An arginine stands out at this site: long, positively charged, and set on a helix between a lysine and a leucine, so that a binder can meet it with a hydrogen bond, with a flat aromatic ring, or not at all. The target is a DUF5615 domain-containing protein from Bacteria, a family named for its unknown function, and the binder is a nanobody. Every structure and ranking here is computed; no measured affinity supports any of them.

Target sequence: MRIKLDENLPVELVEDLQALGHEVDSVVSEGLAGQPDSIVADAARRRHRVLFTLDKGLGDIRRFPPRRHSGVVLFRLSSSRGRGAVRKAVLGSLPRIDGGRVAGRLLVVTEGSIRARR

Starting nanobody sequence: QVQLQESGGGLVQAGGSLRLSCAASGNISSSNNMGWYRQAPGKEREFVAGIISFDVTGYADSVKGRFTISRDNAKNTVYLQMNSLKPEDTAVYYCAVIKKGSRLTVQGAEYWGQGTQVTVSS

Backbone model:
Amino acid sequence: MRIKLDENLPVELVEDLQALGHEVDSVVSEGLAGQPDSIVADAARRRHRVLFTLDKGLGDIRRFPPRRHSGVVLFRLSSSRGRGAVRKAVLGSLPRIDGGRVAGRLLVVTEGSIRARR
Amino acid sequence: QVQLQESGGGLVQAGGSLRLSCAASGNISSSNNMGWYRQAPGKEREFVAGIISFDVTGYADSVKGRFTISRDNAKNTVYLQMNSLKPEDTAVYYCAVIKKGSRLTVQGAEYWGQGTQVTVSS
């Protein structure tokens, strides 16, 4: 899977996902931290990358219609968990995310479910 | 500064099972990525299975569903449970520690064990 990590995800995931054979870059490593959601989403789309994020704003299908991007995975995880717990939850969700079903879709991932929006 | 010792190889009939062990010593912890690799006669060494942070695992397609990698962090030991063995699984199996930031590929390995022979007869 070709993945772009949004700034709100643990940077350690870059190495974790790369170890598993994914192509990964991050908003932070490209100097896009703090940029509007539209800039981040467009950067992922132009590189044909699935955007991984915790930002609920990127889940707004009126502003970011699924057919206009290469996929968005929004993690809706329990609050107050540390970086390690977020990292573990993202990695534990990977088998269910499979890249072939993400292009042009918004997936909302919780600890217990994955839902496609639309 | 890491030493790896594989064990558990041997001769087994097709359909059988083996469990390989890799004891790691030196400057190693549960934060190190590790993997199992194999090299059949006349072939290049290839990835079999790997284990990363939080004991998340990855497998070569040829072994998915048959092999299971696991780790005992208290013993600094990585295991490969090999079930439903086929003659095509015959190889020397190597344990490796992966360089920080590298993929679970052969090229990503920093330290290697000596290898253990697995032979699967028809």

Residues are numbered sequentially along each chain, not by an antibody scheme. The arginine is the target's Arg87. Beside it lie Gly84, Lys88, Leu91 and Gly92; across the site, a second helix offers the acidic Glu12, Glu15 and Asp16, then Ala19, Leu20 and the loop residue Gly21. In the starting design, the binder's CDR2 covers the first group: Ser53 hydrogen-bonds to Arg87, Phe54 lies over Gly84, Arg87 and Lys88, Val56 meets Leu91, and Ile52 reaches Asp16 and Leu20. Its CDR3 covers the second: Lys100 forms a salt bridge with Glu15, Arg103 hydrogen-bonds to the backbone of Gly21, and Leu104 pairs with Ala19 backbone to backbone. This design is the first incumbent.

The first mutant is S53I/K100R/T105S, and the substitutions are predicted to leave the nanobody a weaker binder than the incumbent. S53I removes the hydroxyl that bonds to the target's Arg87, K100R keeps the positive charge facing Glu15, and T105S alters a CDR3 residue with no steady contact. The model does not settle how this mutant sits, so its new contacts cannot be read. The lost hydrogen bond may contribute, but the three changes are not separated.

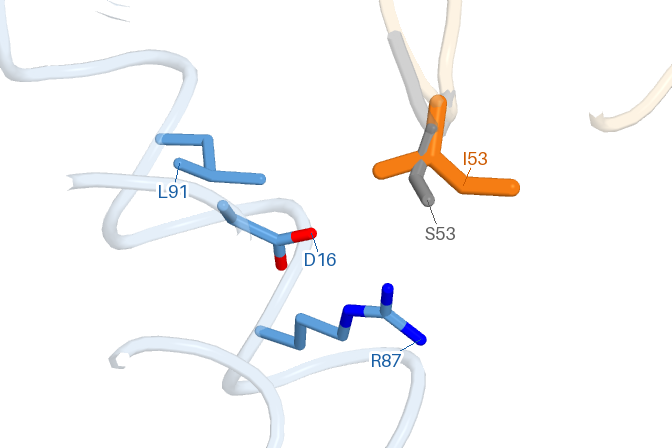
Close-up of S53I, with the old side chain in gray, the new one in orange and the target's Asp16, Arg87 and Leu91 in blue. These views use one predicted model apiece and draw its polar contacts as dashes; the discussion ignores those that don't recur across predictions.

In the N33Y/F54W/R103Y mutant, predicted recognition of the target is poorer. In the incumbent, the binder's Asn33, in CDR1, only grazes Ala19, Phe54 covers Arg87 and its neighbors, and Arg103 bonds to the backbone of Gly21. R103Y exchanges a long cation for a neutral aromatic ring, which probably disturbs that last contact. The mutant's placement is uncertain, and no single substitution can be blamed.

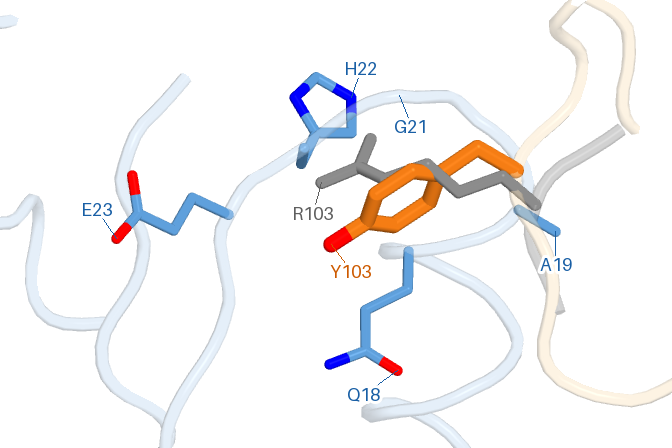
Close-up of R103Y beside the target's Gln18, Ala19, Gly21, His22 and Glu23.

Scoring of I52F/L104V against the target places it below the incumbent, again as a prediction. The binder's Ile52 sits in CDR2 against Asp16 and Leu20, where phenylalanine is also hydrophobic but larger. Leu104, in CDR3, touches Ala19 and pairs with its backbone; valine is a shorter hydrophobic residue. A plausible reason is that the added bulk at 52 fits poorly, though the model gives no dependable view of the new contacts.

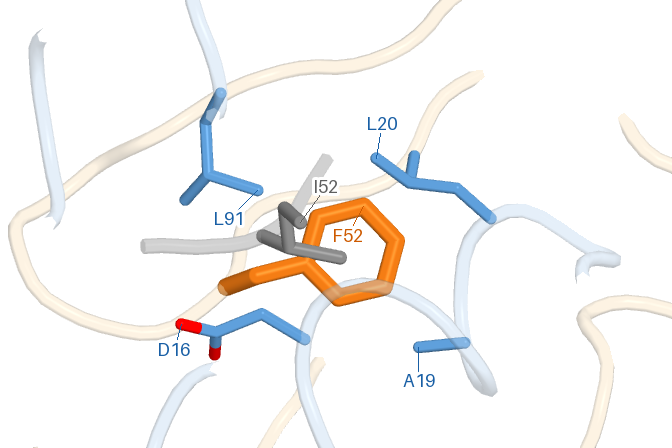
Close-up of I52F near the target's Asp16, Ala19, Leu20 and Leu91.

Our model suggests that I52H/R103I hinders recognition of the target. Here the binder's hydrophobic Ile52 becomes a polar histidine beside Leu20, while Arg103, which bonds to the backbone of Gly21, becomes an isoleucine that cannot form a side-chain hydrogen bond. Both exchanges look ill-matched to their surroundings, an inference only, since the mutant's pose is unresolved.

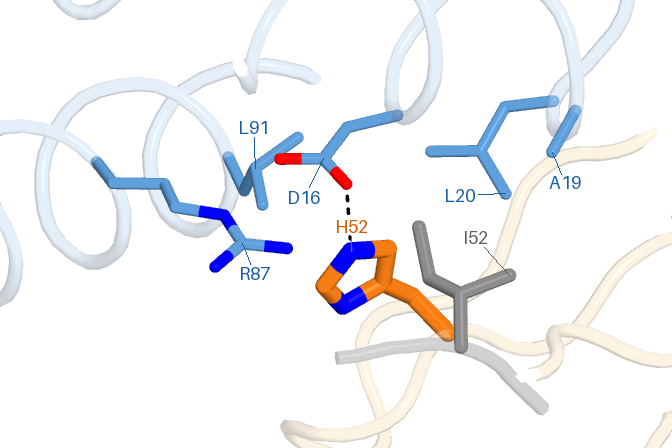
Close-up of I52H near the target's Asp16, Ala19, Leu20, Arg87 and Leu91.

The S53I/F54W/V56F mutant is predicted to gain affinity for the target, and it becomes the incumbent. All three substitutions lie in CDR2. Ile53 now rests against the target's Arg87 instead of hydrogen-bonding to it; Trp54 covers Arg87, Lys88 and Leu91; Phe56 extends from Leu91 to Lys88 and Gly92. The binder shifts as a whole, so that Asn33 meets Ala19 and the framework residue Phe47 meets Leu20 and Gly21, while Lys100 gives up its salt bridge with Glu15 and Arg103 its contacts with Gly21. The wider hydrophobic surface probably outweighs those polar losses, but the trio's shares are unknown.

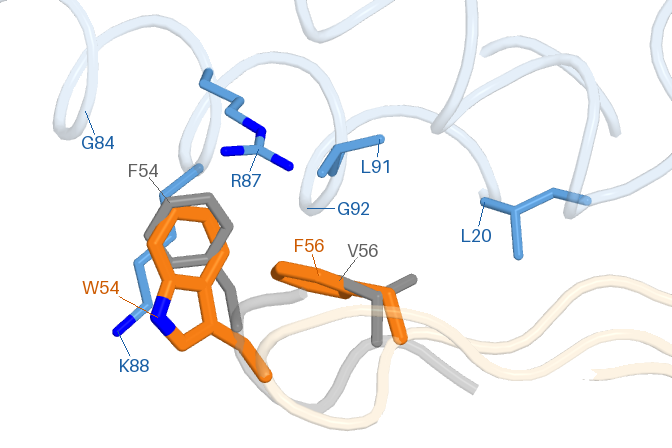
Close-up of F54W and V56F against the target's Leu20, Gly84, Arg87, Lys88, Leu91 and Gly92.

Of the two, the incumbent and the W54Y/F56T mutant, the better predicted binder is the incumbent. Tyr54 keeps the contacts with Arg87, Lys88 and Leu91 and adds a hydrogen bond to the backbone of Gly84. Thr56, however, retains only Leu91. The binder shifts again: its Arg103 bonds to the backbones of Gln18 and His22, and Leu104 pairs with Ala19, but Asn33 and Phe47 lose their places. The small, polar threonine probably covers too little of the surface that phenylalanine fills.

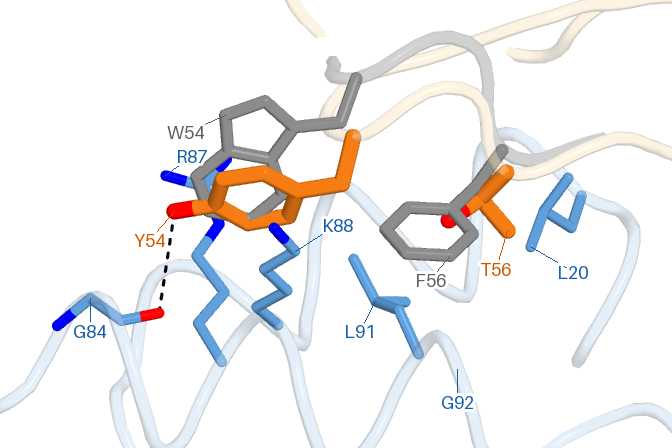
Close-up of W54Y and F56T near the target's Leu20, Gly84, Arg87, Lys88, Leu91 and Gly92.

The next mutant is I52H/T57V/L104D, and the substitutions are predicted to leave a much weaker binder. In the incumbent, the binder's Ile52 touches Asp16, Leu20 and Leu91, whereas Thr57 and Leu104 have only marginal contact, with Leu20 and Gln18 respectively. I52H puts a polar ring among leucines, and L104D brings a negative charge to a side of the target already rich in acids. Either could be costly, but the contacts of the mutant cannot be read with confidence.

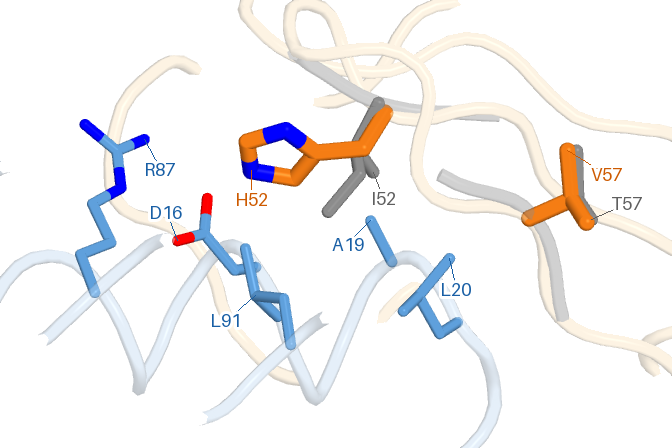
Close-up of I52H and T57V, with the variant laid onto the earlier design's pose, near the target's Asp16, Ala19, Leu20, Arg87 and Leu91.

In the I52F/T57Y/S102T mutant, predicted recognition of the target is much poorer. The binder's Ile52 again gives way to phenylalanine, the slight contact of Thr57 with Leu20 is replaced by a large tyrosine, and Ser102, in CDR3 near Glu15 and Gln18, gains a methyl group. All three side chains grow, so crowding is a reasonable inference, although the model offers no reliable pose to confirm it.

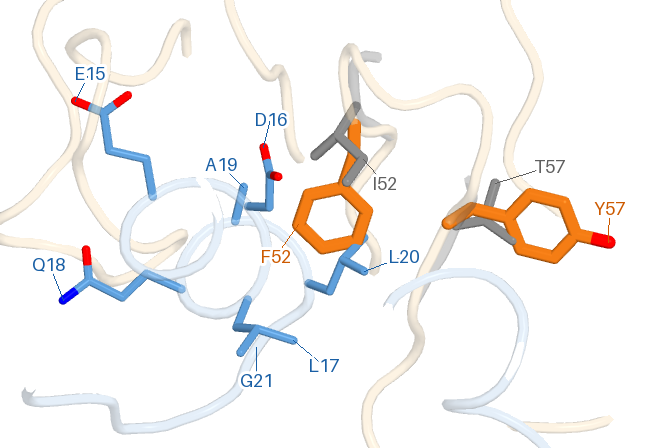
Close-up of I52F and T57Y, with the variant laid onto the earlier design's pose, near the target's Glu15, Asp16, Leu17, Gln18, Ala19, Leu20 and Gly21.

Scoring of I53S/W54F/F56A against the target places it about level with the incumbent in the predictions, and the incumbent stays. Ser53 regains a hydrogen bond to the target's Arg87, Phe54 trades contact with Leu91 for contact with Gly84, and Ala56 keeps only Leu91. The binder also shifts, pairing Leu104 with Ala19 but losing the contacts of Asn33 and Phe47. Polar gains and hydrophobic losses may roughly cancel here.

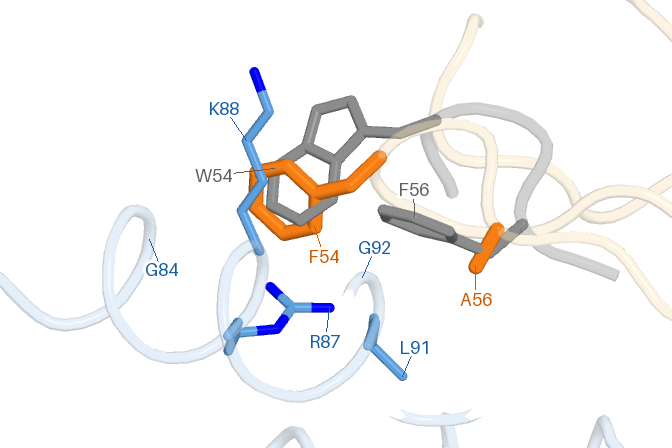
Close-up of W54F and F56A near the target's Gly84, Arg87, Lys88, Leu91 and Gly92.

Our model suggests that L104A/T105S enhances recognition of the target, and this mutant becomes the incumbent. Both substitutions trim CDR3. The binder's residue 104 has only a slight contact with Gln18 before and after, and residue 105 has no steady contact in either form. The listed contacts therefore do not explain the gain, nor do they divide it between the two changes.

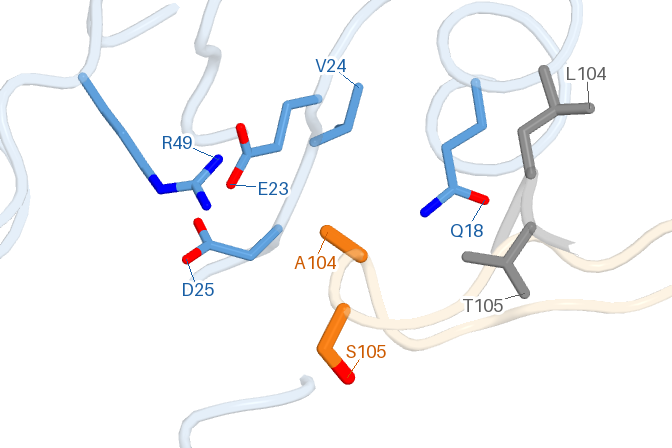
Close-up of L104A and T105S, with the old binder laid onto the new pose, near the target's Gln18, Glu23, Val24, Asp25 and Arg49.

The W54F/F56V/A104L mutant is predicted to lose much of its affinity for the target. It reduces both CDR2 aromatics, Trp54 over Arg87, Lys88 and Leu91, and Phe56 over Lys88, Leu91 and Gly92, and returns leucine to position 104. The loss of hydrophobic surface is a likely factor, but the mutant's pose is unsettled and A104L may matter too.

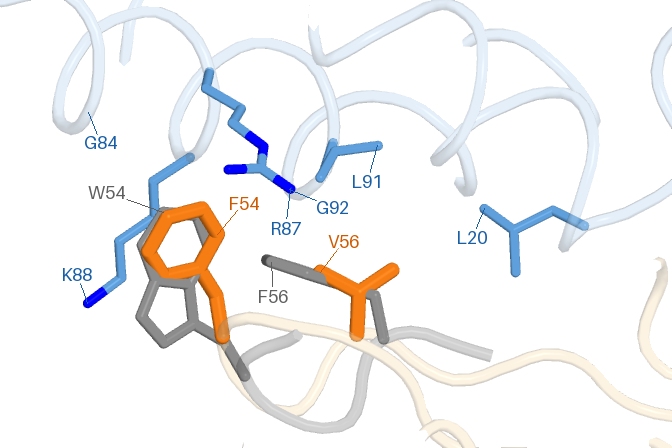
Close-up of W54F and F56V near the target's Leu20, Gly84, Arg87, Lys88, Leu91 and Gly92.

Of the two, the incumbent and the N32D/Y59F/K100R mutant, the better predicted binder is the mutant, which becomes the incumbent. The binder's Arg100 replaces a lysine that has little contact with Glu15; it now forms salt bridges with Glu15 and Asp16 and hydrogen-bonds to the backbone of Glu12, despite lying near the like-charged Arg87. Asp32, in CDR1, has no steady contact, and Phe59, in CDR2, touches Leu20 as slightly as tyrosine does. Ile53 loosens from Arg87, and Gly101 loses its backbone hydrogen bond to Glu15. Arginine's match to the acidic cluster is the likeliest reason, though the substitutions are not tested apart.

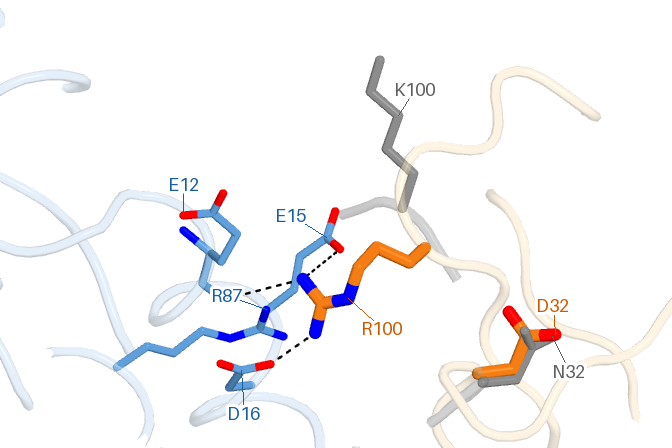
Close-up of K100R and N32D, with the old binder laid onto the new pose, near the target's Glu12, Glu15, Asp16 and Arg87.

The mutant N33I/G50V/G58W is predicted to be a much weaker binder than the incumbent. The binder's Asn33 rests against Ala19, while the CDR2 residues Gly50 and Gly58 sit lightly against Ala19 and Leu20, and Leu20, respectively. Placing valine and tryptophan where glycines lie probably crowds the interface. No trustworthy pose shows how the mutant responds.

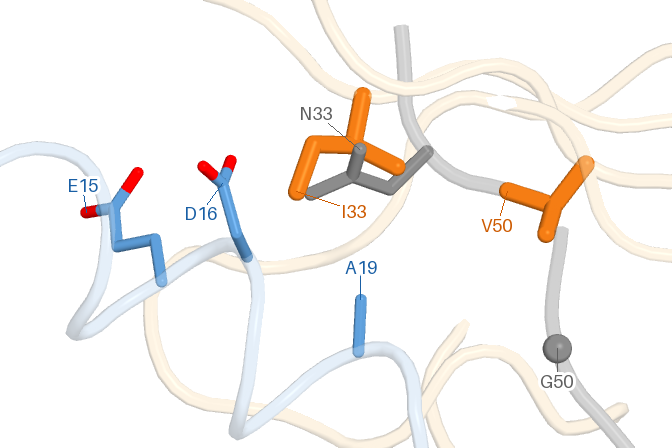
Close-up of N33I and G50V near the target's Glu15, Asp16 and Ala19.

In the G50S/F56I mutant, predicted recognition of the target is much poorer. Ser50 gains a hydrogen bond to the backbone of the target's Ala19, and Ile56 touches Leu20 and Leu91 but leaves Lys88 and Gly92. Elsewhere, the binder's Ile52 reaches Ala19, Arg103 reaches Gln18, and Ala104 pairs with Gln18 through the backbone. Against these gains, Arg100 loses its salt bridges with Glu15 and Asp16, a plausible main cost; which substitution displaces it is unclear.

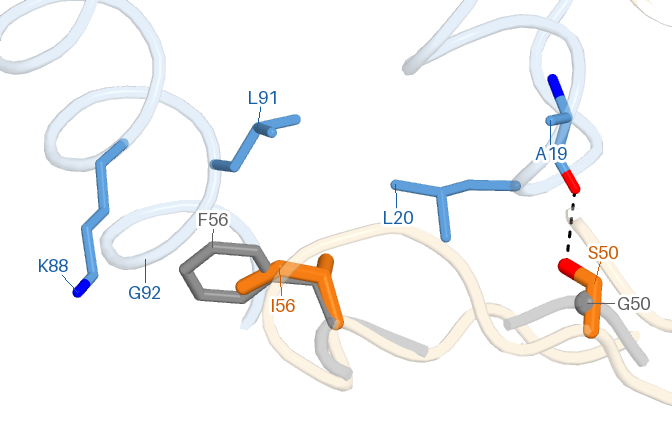
Close-up of F56I and G50S near the target's Ala19, Leu20, Lys88, Leu91 and Gly92.

Scoring of I52L/F56A against the target places it far below the incumbent in the predictions. Leu52 still meets Asp16 and Leu20 but not Leu91, and Ala56 keeps Leu91 while giving up Lys88 and Gly92. The pose shifts as well. Reduced hydrophobic cover around Leu91 is the probable reason, shared between the two positions in unknown proportion.

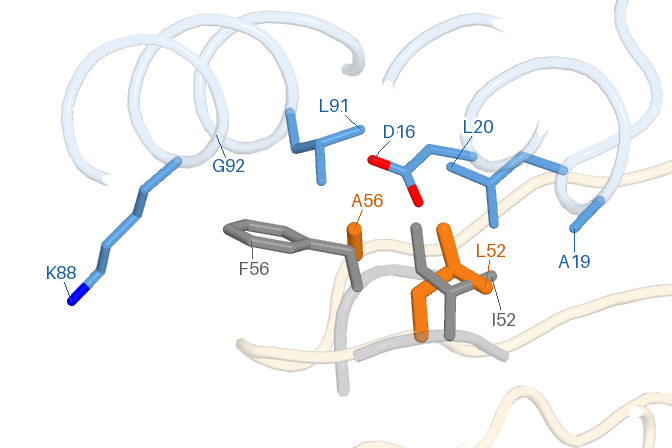
Close-up of I52L and F56A near the target's Asp16, Ala19, Leu20, Lys88, Leu91 and Gly92.

Our model suggests that I53S/W54F/F56A, now placed on the current incumbent, strongly hinders recognition of the target. Ser53 hydrogen-bonds to Arg87, Phe54 keeps Arg87, Lys88 and Leu91, and Ala56 retains only Leu91. The binder's Gly101 regains its backbone hydrogen bond to Glu15, but Arg100 no longer lies against that residue. The smaller side chain at 56 may cost contact area, yet the contacts do not explain why the same trio ranks level on the earlier incumbent.

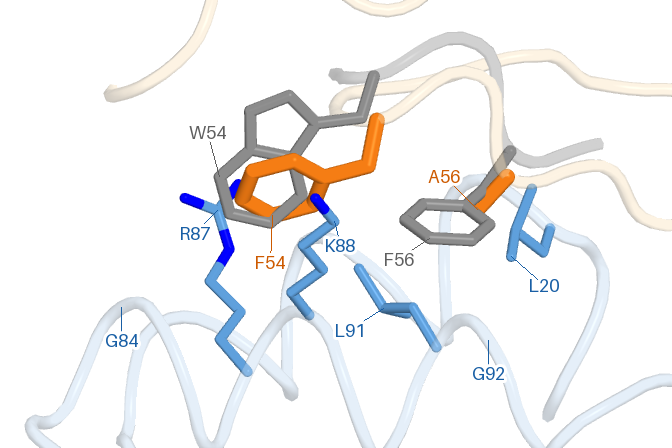
Close-up of W54F and F56A near the target's Leu20, Gly84, Arg87, Lys88, Leu91 and Gly92.

The overall best is therefore the N32D/Y59F/K100R mutant, which also carries S53I/F54W/V56F and L104A/T105S. It is predicted to be far better than the starting design, with moderate confidence in its interface.

Best nanobody sequence: QVQLQESGGGLVQAGGSLRLSCAASGNISSSDNMGWYRQAPGKEREFVAGIIIWDFTGFADSVKGRFTISRDNAKNTVYLQMNSLKPEDTAVYYCAVIKRGSRASVQGAEYWGQGTQVTVSS

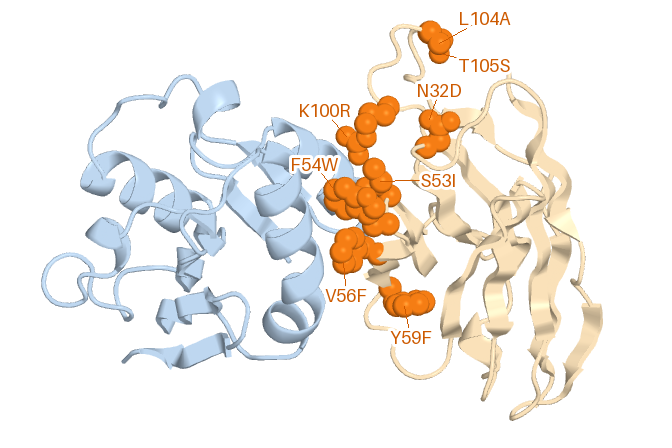
The whole final complex, with the target in pale blue, the binder in pale orange and the side chains that differ from the start as orange spheres.

This target presents a strip of cationic and hydrophobic residues beside an acidic patch, and the predictions favor a binder that serves both. On the strip, they favor large aromatics at the binder's positions 54 and 56: tryptophan over Arg87, Lys88 and Leu91, and phenylalanine over Lys88, Leu91 and Gly92. Smaller residues at 56 usually accompany a loss, although alanine there ranks level once, alongside other changes. Isoleucine is favored at 52, between Asp16, Leu20 and Leu91; phenylalanine, histidine and leucine all appear only in weaker mutants, always in company.

On the acidic patch, a long cation at 100 suits Glu15 and Asp16, and arginine is favored in the best background, though it also appears in one losing combination. Supporting contacts come from Asn33 with Ala19, from Phe47 with Leu20 and Gly21, and from the framework's Lys64, which forms a salt bridge with Asp98. At 104, a small alanine belongs to a winning pair, but its own share is unproven.

The predictions advise against adding bulk at glycines 50 and 58, or a negative charge at 104, with the caution that none of these is tested alone. Nor is one new hydrogen bond a reliable guide: those gained at Gly84, Ala19 and Arg87 all occur in mutants that fail to beat their incumbents. What the predictions favor is broad aromatic cover on one side and a well-placed arginine on the other, kept together.